Designing a nanobody against a YceI-like domain

An exposed beta sheet poses a mixed chemical problem: hydrophobic side chains lie among polar and charged ones, and a binder must cover the former without leaving the latter buried and unpaired. The site here, formed mostly of strands and loops, belonged to a lipid/polyisoprenoid-binding YceI-like domain-containing protein from Verrucomicrobiota.

Target sequence: MKLSLCLFCLMAGSALADTSRWSGTSAISFDGTSTLHDWGGKVAAKPFATTVTTDAAGNPTRVEAIVTVEVAKMDTAEAKRDENMLKAMQATAYPLITGVIDTPFTALHQGDAVPVTLPLKLNMLGKTQTLTGRISHWQQQGDKASFDLDFELSLKKSDIKVPSVLLIIRVGDTIKVHAAVSLKRNPS

Starting nanobody: QVQLQESGGGLVQAGGSLRLSCAAAGRTSSILLMGWFRQAPGKEREFVGTMNLRSGVTYYADSVKGRFIISRDNAKNTVYLQMNSLKPEDTAVYYCAAFAYVPGTDKLKWYWGQGTQVTVSS

The predicted pose of the binder on its target:
């Protein structure tokens, strides 16, 4: 029971090594903690492409995507928190958070009843974290697919300097990220 | 390593057009995104736009959307910024930037050019 069951519809039938391209969108939410209360926010990723490569037997071998988020578009539902987050993220100098997926298919493998892991690299404030995401709720109908991707990131590993107002209220280091992903296969 | 050289800056009247170029040299196969940022006098550097070099997909800041167009010439490892309908508030130093793997590692880094001045007179 393997991830390949969920992704094979994307790659079916080629007798030659081949590449399929998918257009993607994602609604992203993130949750953090503090000594006062939990907090969260949301942002839409910029539209992105996902490329899946198959070998001559039709087996998937690699998945690639570059996903970009504008820091200024992140919305925590409180204007003062948004302002402080932009400063902590140095949004003018580092306006983009970029996620890079460049993964041999074997690293996506898990059983049917177990969440699929997806290695990703996250660049934020010019620093790269290597993270492992979990794929769940995979659905595919024809040339459309959707799934959830969940991972955690560390503020300390991103060298984020919290503004003095936030230093009175301690912000927890771990941020939980949830991405609802939608893909549509491009015509060939 | 990646080296970036901007060109094409200058003085132009409001409503005019200007085209900036950015030539990339070095380990250019490691570049994932190329783009443009700008810094106006007395302000912080701000995003203008980027292109994903694998897909060709572009993204623009709201202030320039519809007026600025990013394009490329892969044979010359060059990215362009076509700036149309220029306004005095577009006056800034324009920086080329590239997001790329550091050679021999799995680390990602932004590389920056030295900048080229664009001045839009009223």
């Amino acid at each position: 029971m393997k991830l390949s069951l969920c992704l094979f519809c994307l790659m079916a039938g080629s007798a030659l090594a081949d590449t399929s391209r998918w257009s993607g969108t994602s609604a992203i939410s993130f949750d953090g903690t503090s000594t006062l209360h939990d907090w969260g926010g949301k942002v839409a990723a910029k539209p992105f492409a996902t490329t899946v490569t198959t070998d001559a037997a039709g087996n998937p071998t690699r998945v690639e995507a570059i996903v970009t988020v504008e820091v200024a578009k992140m919305d925590t539902a409180e204007a003062k928190r948004d302002e402080n987050m932009l400063k902590a993220m140095q949004a003018t100098a580092y306006p983009l958070i970029t996620g890079v997926i460049d993964t041999p298919f074997t690293a996506l493998h898990q059983g049917d009843a177990v969440p699929v892991t997806l290695p990703l690299k996250l660049n934020m404030l010019g620093k790269t974290q290597t993270l492992t995401g979990r794929i769940s709720h995979w659905q595919q109908q024809g040339d459309k697919a959707s799934f959830d991707l969940d991972f955690e990131l560390s503020l300390k590993k991103s060298d984020i300097k919290v503004p003095s107002v936030l230093l009175i209220i301690r912000v927890g280091d771990t941020i939980k990220v949830h991405a609802a992903v939608s893909l549509k296969r491009n015509p060939s | 390593q990646v080296q970036l050289q901007e060109s094409g800056g200058g003085l132009v009247q409001a409503g005019g057009s200007l085209r900036l170029s950015c030539a990339a040299a070095g380990r250019t196969s490691s570049i994932l995104l190329m783009g443009w940022f700008r810094q106006a006098p007395g302000k912080e550097r701000e995003f203008v736009g980027t292109m994903n070099l694998r897909s060709g997909v572009t993204y623009y800041a709201d202030s320039v959307k519809g007026r600025f167009i990013i394009s490329r010439d892969n044979a010359k490892n060059t990215v362009y910024l076509q700036m149309n309908s220029l306004k005095p508030e577009d006056t800034a130093v324009y920086y080329c930037a590239a997001f790329a793997y550091v050679p021999g590692t799995d680390k990602l880094k932004w590389y920056w050019g030295q900048g080229t001045q664009v001045t839009v007179s009223s």

Every structure and outcome below reflects a computer model's view of the interface rather than an experiment. Numbering is sequential along each chain, not by an antibody scheme. Substitutions were always in the nanobody, and each candidate was built from and compared with the template, the best design up to that point.

1. F99Q, in CDR3, was predicted to weaken binding. The phenylalanine had rested against target T98 and N123, while the glutamine candidate could not be placed reliably, leaving its contacts unknown. The starting design remained the template.

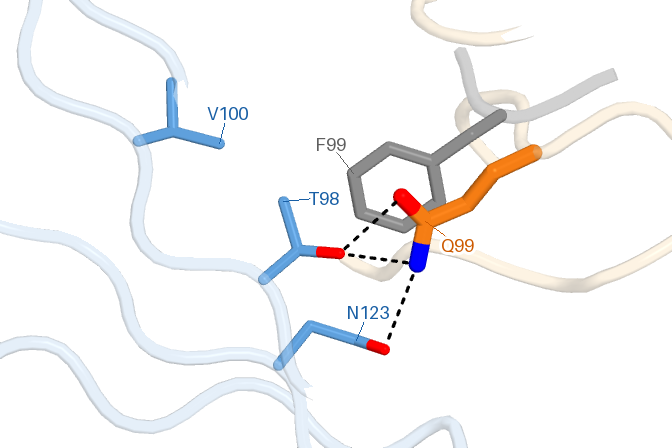
F99Q, with the old side chain in gray, the new one in orange, and target T98, V100 and N123 in blue. Throughout, dashed lines are the polar contacts of just the one model drawn; only those that persist from model to model count as bonds in the text.

2. L32Y/L108I was inferior by the score. In CDR1, L32 had covered target I66 and V100; in CDR3, L108 had touched target V100 and hydrogen-bonded through its backbone to target N123 and T128. No dependable structure emerged to show whether the added hydroxyl, the altered branching or something else mattered.

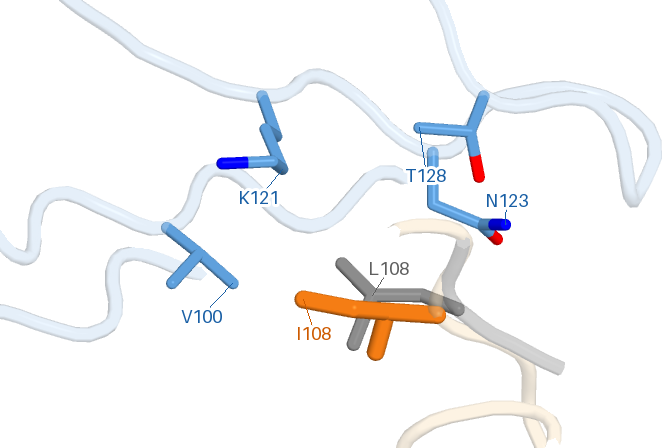
L108I beside target V100, K121, N123 and T128.

3. D106V/L108Q was expected to reduce affinity. CDR3 gave up an acid lying against target K121 and a hydrophobic side chain against target V100. Either loss could have been costly, but the new binding mode was uncertain.

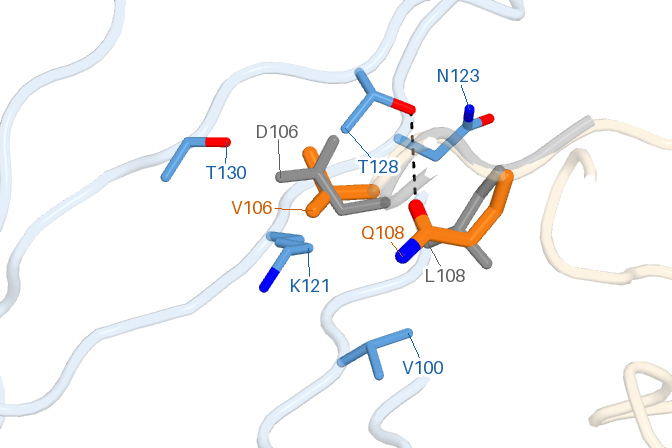
D106V/L108Q with target V100, K121, N123 and T128.

4. D106N/L108G was predicted to be severely damaging, and the complex was poorly defined. The acid again disappeared, and glycine removed the leucine side chain entirely, perhaps also loosening the backbone that had bonded to target N123 and T128.

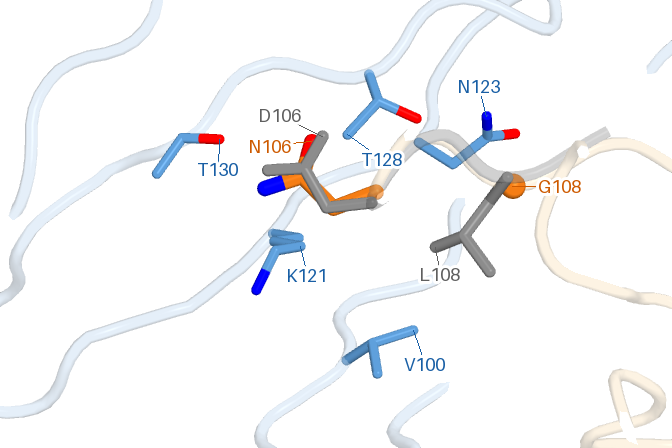
D106N/L108G near target V100, K121, N123 and T128.

5. With L32N/T50S, binding was predicted to weaken greatly, and no trustworthy arrangement was found. T50 in CDR2 had only grazed target L96, so the likelier cause was a polar amide replacing the leucine over hydrophobic target I66 and V100, although neither substitution was tested alone.

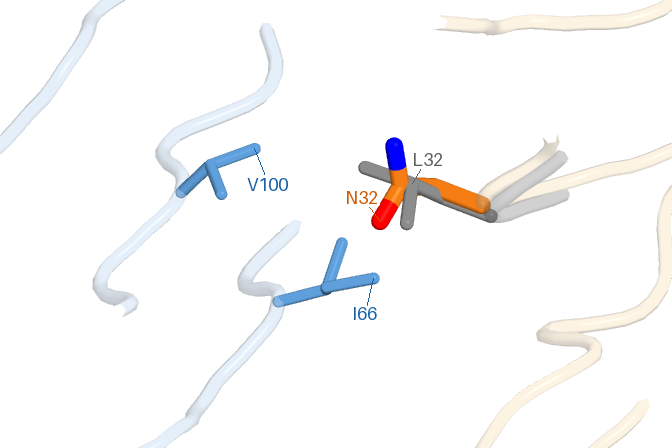
L32N with target I66 and V100.

6. S55G/Y101V came out inferior by the score. S55 in CDR2 had brushed target R21 and A49, and Y101 in CDR3 had just reached target V100 and D102. These faint contacts did not explain the decline, and the candidate's placement was unreliable.

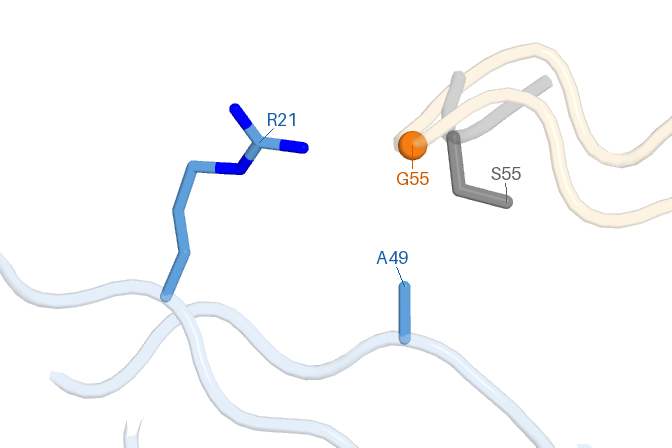
S55G beside target R21 and A49.

7. L32Y/S55D was predicted to be damaging. It altered the contact with target I66 and V100 and introduced an acid near target R21, but no credible structure showed whether those charges paired. Sharing L32Y with candidate 2 cast suspicion on the tyrosine without isolating it.

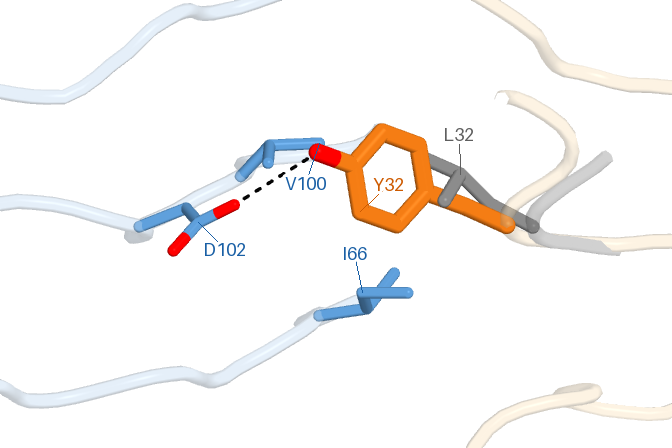
L32Y near target I66, V100 and D102.

8. Y101H was predicted to be tolerated. The tyrosine had only skimmed target V100 and D102, and histidine made no consistent contact, suggesting a peripheral position. Elsewhere, binder F47 and D106 stopped pressing on target L96 and K121, respectively. The template was kept.

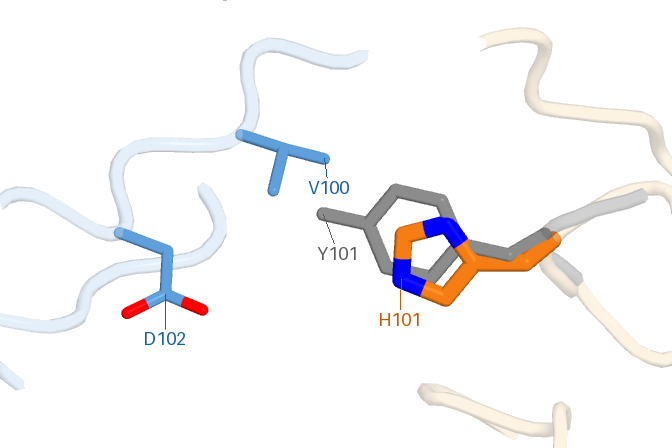
Y101H with target V100 and D102.

9. L32W/K107F left expected affinity about unchanged. Tryptophan kept target I66 and V100 and reached E64, A65 and D102 as well, so there was room for bulk. In CDR3, F107 lost the lysine's light touch on target T128. Gains such as a hydrogen bond from binder Y59 to target E70 may have been offset by losses, including that from binder E44 to target T92. Neither substitution was retained.

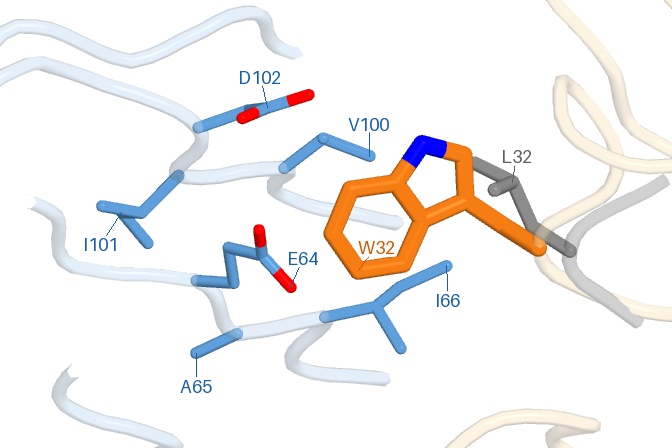
L32W among target E64, A65, I66, V100 and D102.

10. V57Y, in CDR2, was predicted to strengthen binding. Valine had scarcely reached target P47, whereas tyrosine lay against target F48 and A49. The longer aromatic side chain probably covered strand surface beyond valine's reach. This candidate became the template.

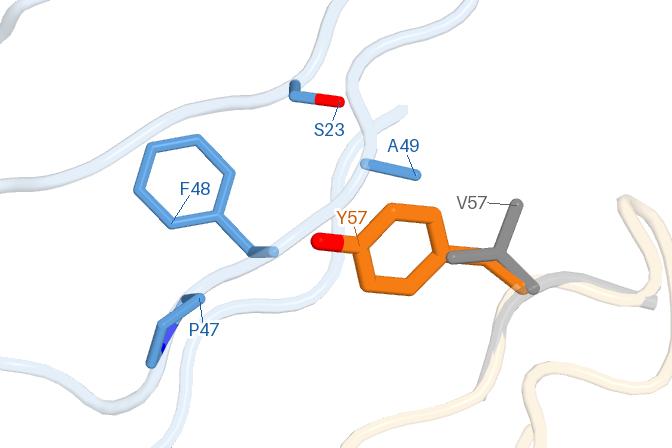
V57Y with target P47, F48 and A49, the old binder superimposed on the new pose.

11. W110K, in CDR3, was expected to reduce affinity sharply. Tryptophan had both covered target L96 and hydrogen-bonded to target T98. A flexible, charged lysine was presumably a poor replacement for that broad ring, though its own position could not be established.

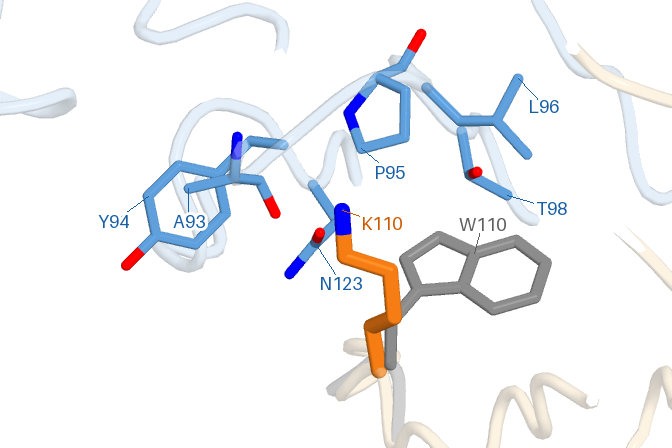
W110K overlaid on the earlier pose, near target P95, L96 and T98.

12. Y59F/L108K was far inferior by the score and yielded no convincing complex. Y59 in CDR2 had leaned on target K46 and P47, and binder L108 on target V100 and K121. The new lysine may have repelled target K121, but losing the tyrosine hydroxyl could also have contributed.

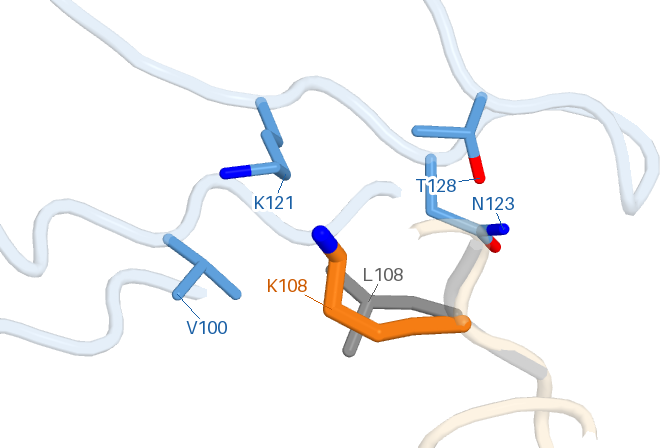
L108K overlaid on the earlier pose, with target V100, K121, N123 and T128.

13. For L33V/Y57F, much weaker binding was predicted. Valine shortened the CDR1 side chain touching target I66, while phenylalanine removed the hydroxyl from the ring over target F48 and A49. The resulting geometry was uncertain, and the two effects could not be separated.

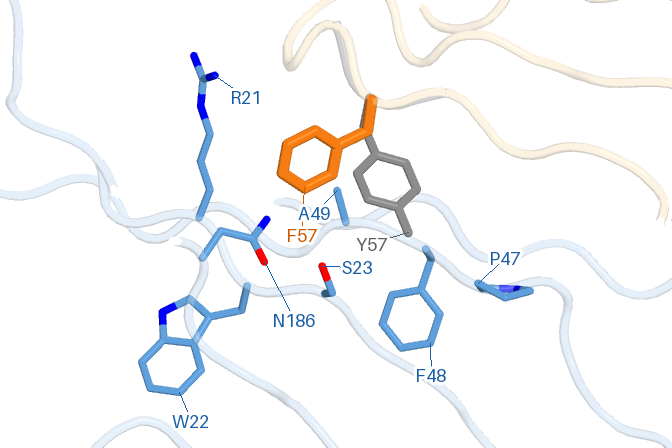
Y57F overlaid on the earlier pose, near target S23, P47, F48 and A49.

14. N52W/K107D was expected to enhance affinity greatly. In CDR2, asparagine had hardly met target I66, but tryptophan spread across target A49, E64, A65 and I66. Binder Y57 also gained a hydrogen bond to the backbone of target P47. Binder D107, like the lysine before it, merely grazed target T128. The broader packing offered a plausible explanation, although the charge reversal may have helped too. Both substitutions entered the template.

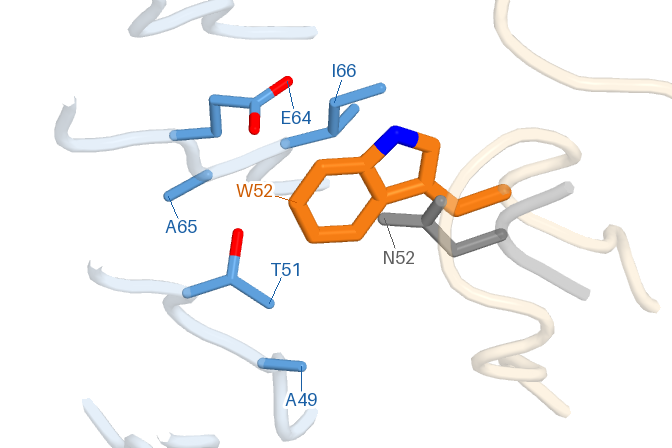
N52W with target A49, E64, A65 and I66.

15. Y59S/F99Q was predicted to be advantageous. Serine gave up the tyrosine's contact with target F48 and its hydrogen bond to the backbone of target I66, only brushing target K46 and P47. Glutamine exchanged packing against target T98 and N123 for a hydrogen bond to that threonine. Binder D106 gained a salt bridge to target K121 and a backbone hydrogen bond to target T128, while binder L32, L33 and W52 lost some packing. Since F99Q alone had been unfavorable in candidate 1, its effect probably depended on the surrounding substitutions. The pair was carried forward.

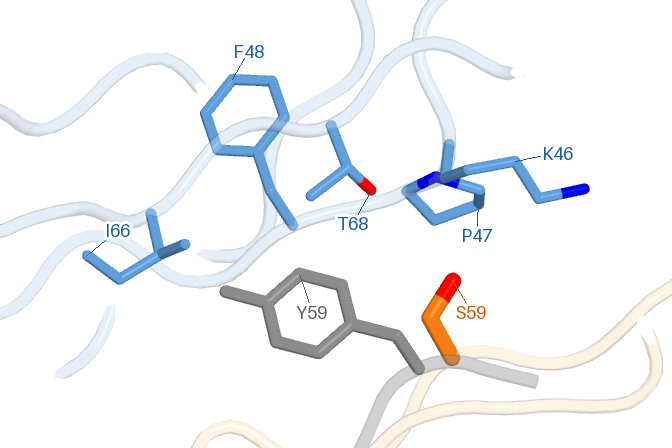
Y59S near target K46, P47, F48 and I66.

16. A large loss of affinity was expected from D106H/L108Q. Histidine removed the negative charge paired with target K121. Glutamine replaced a leucine that now lay against target T98 and N123 and shared a main-chain hydrogen bond with target G126. Disruption of this CDR3 anchor seemed likely, though no reliable structure confirmed it.

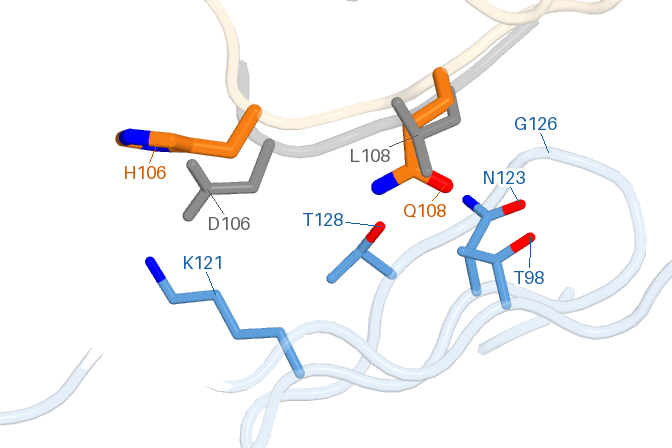
D106H/L108Q overlaid on the earlier pose, with target T98, K121, N123, G126 and T128.

17. R54H/W110N was predicted to weaken binding. In CDR2, histidine lost the arginine's salt bridge to target E64 and found no lasting partner. Asparagine hydrogen-bonded to the backbone of target A93 but surrendered the tryptophan's coverage of target Y94, P95 and L96. The new bond apparently could not repay those losses.

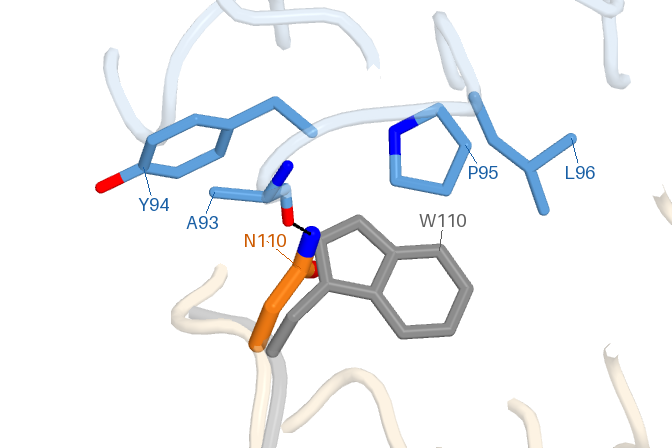
W110N beside target A93, Y94, P95 and L96.

The best design was candidate 15, which carried N52W/V57Y/Y59S/F99Q/K107D. It was far superior to the start by the score, and its interface was modelled with confidence.

Final nanobody: QVQLQESGGGLVQAGGSLRLSCAAAGRTSSILLMGWFRQAPGKEREFVGTMWLRSGYTSYADSVKGRFIISRDNAKNTVYLQMNSLKPEDTAVYYCAAQAYVPGTDDLKWYWGQGTQVTVSS

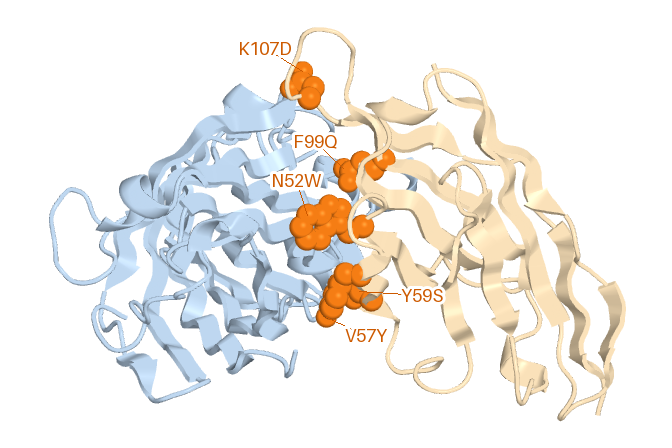
The final complex, with the target in pale blue, the binder in pale orange and the substituted side chains as orange spheres.

The predictions favored large aromatic side chains in CDR2 lying across the target's strands: W52 over target E64, A65 and I66, and Y57 over target P47, F48 and A49. Binder L32 added hydrophobic cover at target I66, while W110 and framework F37, F47 and W112 gathered around target P95 and L96. They also favored matched polar partners, with binder R54, D106 and D107 forming salt bridges to target E64, K121 and K127, respectively. Binder Q99 hydrogen-bonded to target T98, but was favored only alongside S59 in the remodelled interface.

The predictions argued against replacing binder W110 with lysine or asparagine, putting a small polar residue at position 32, or disturbing D106 and L108. Every candidate that altered L108 fared worse, though each also carried another substitution. Overall, they favored keeping these anchors, extending aromatic cover from CDR2, and meeting the target's charges with opposite ones.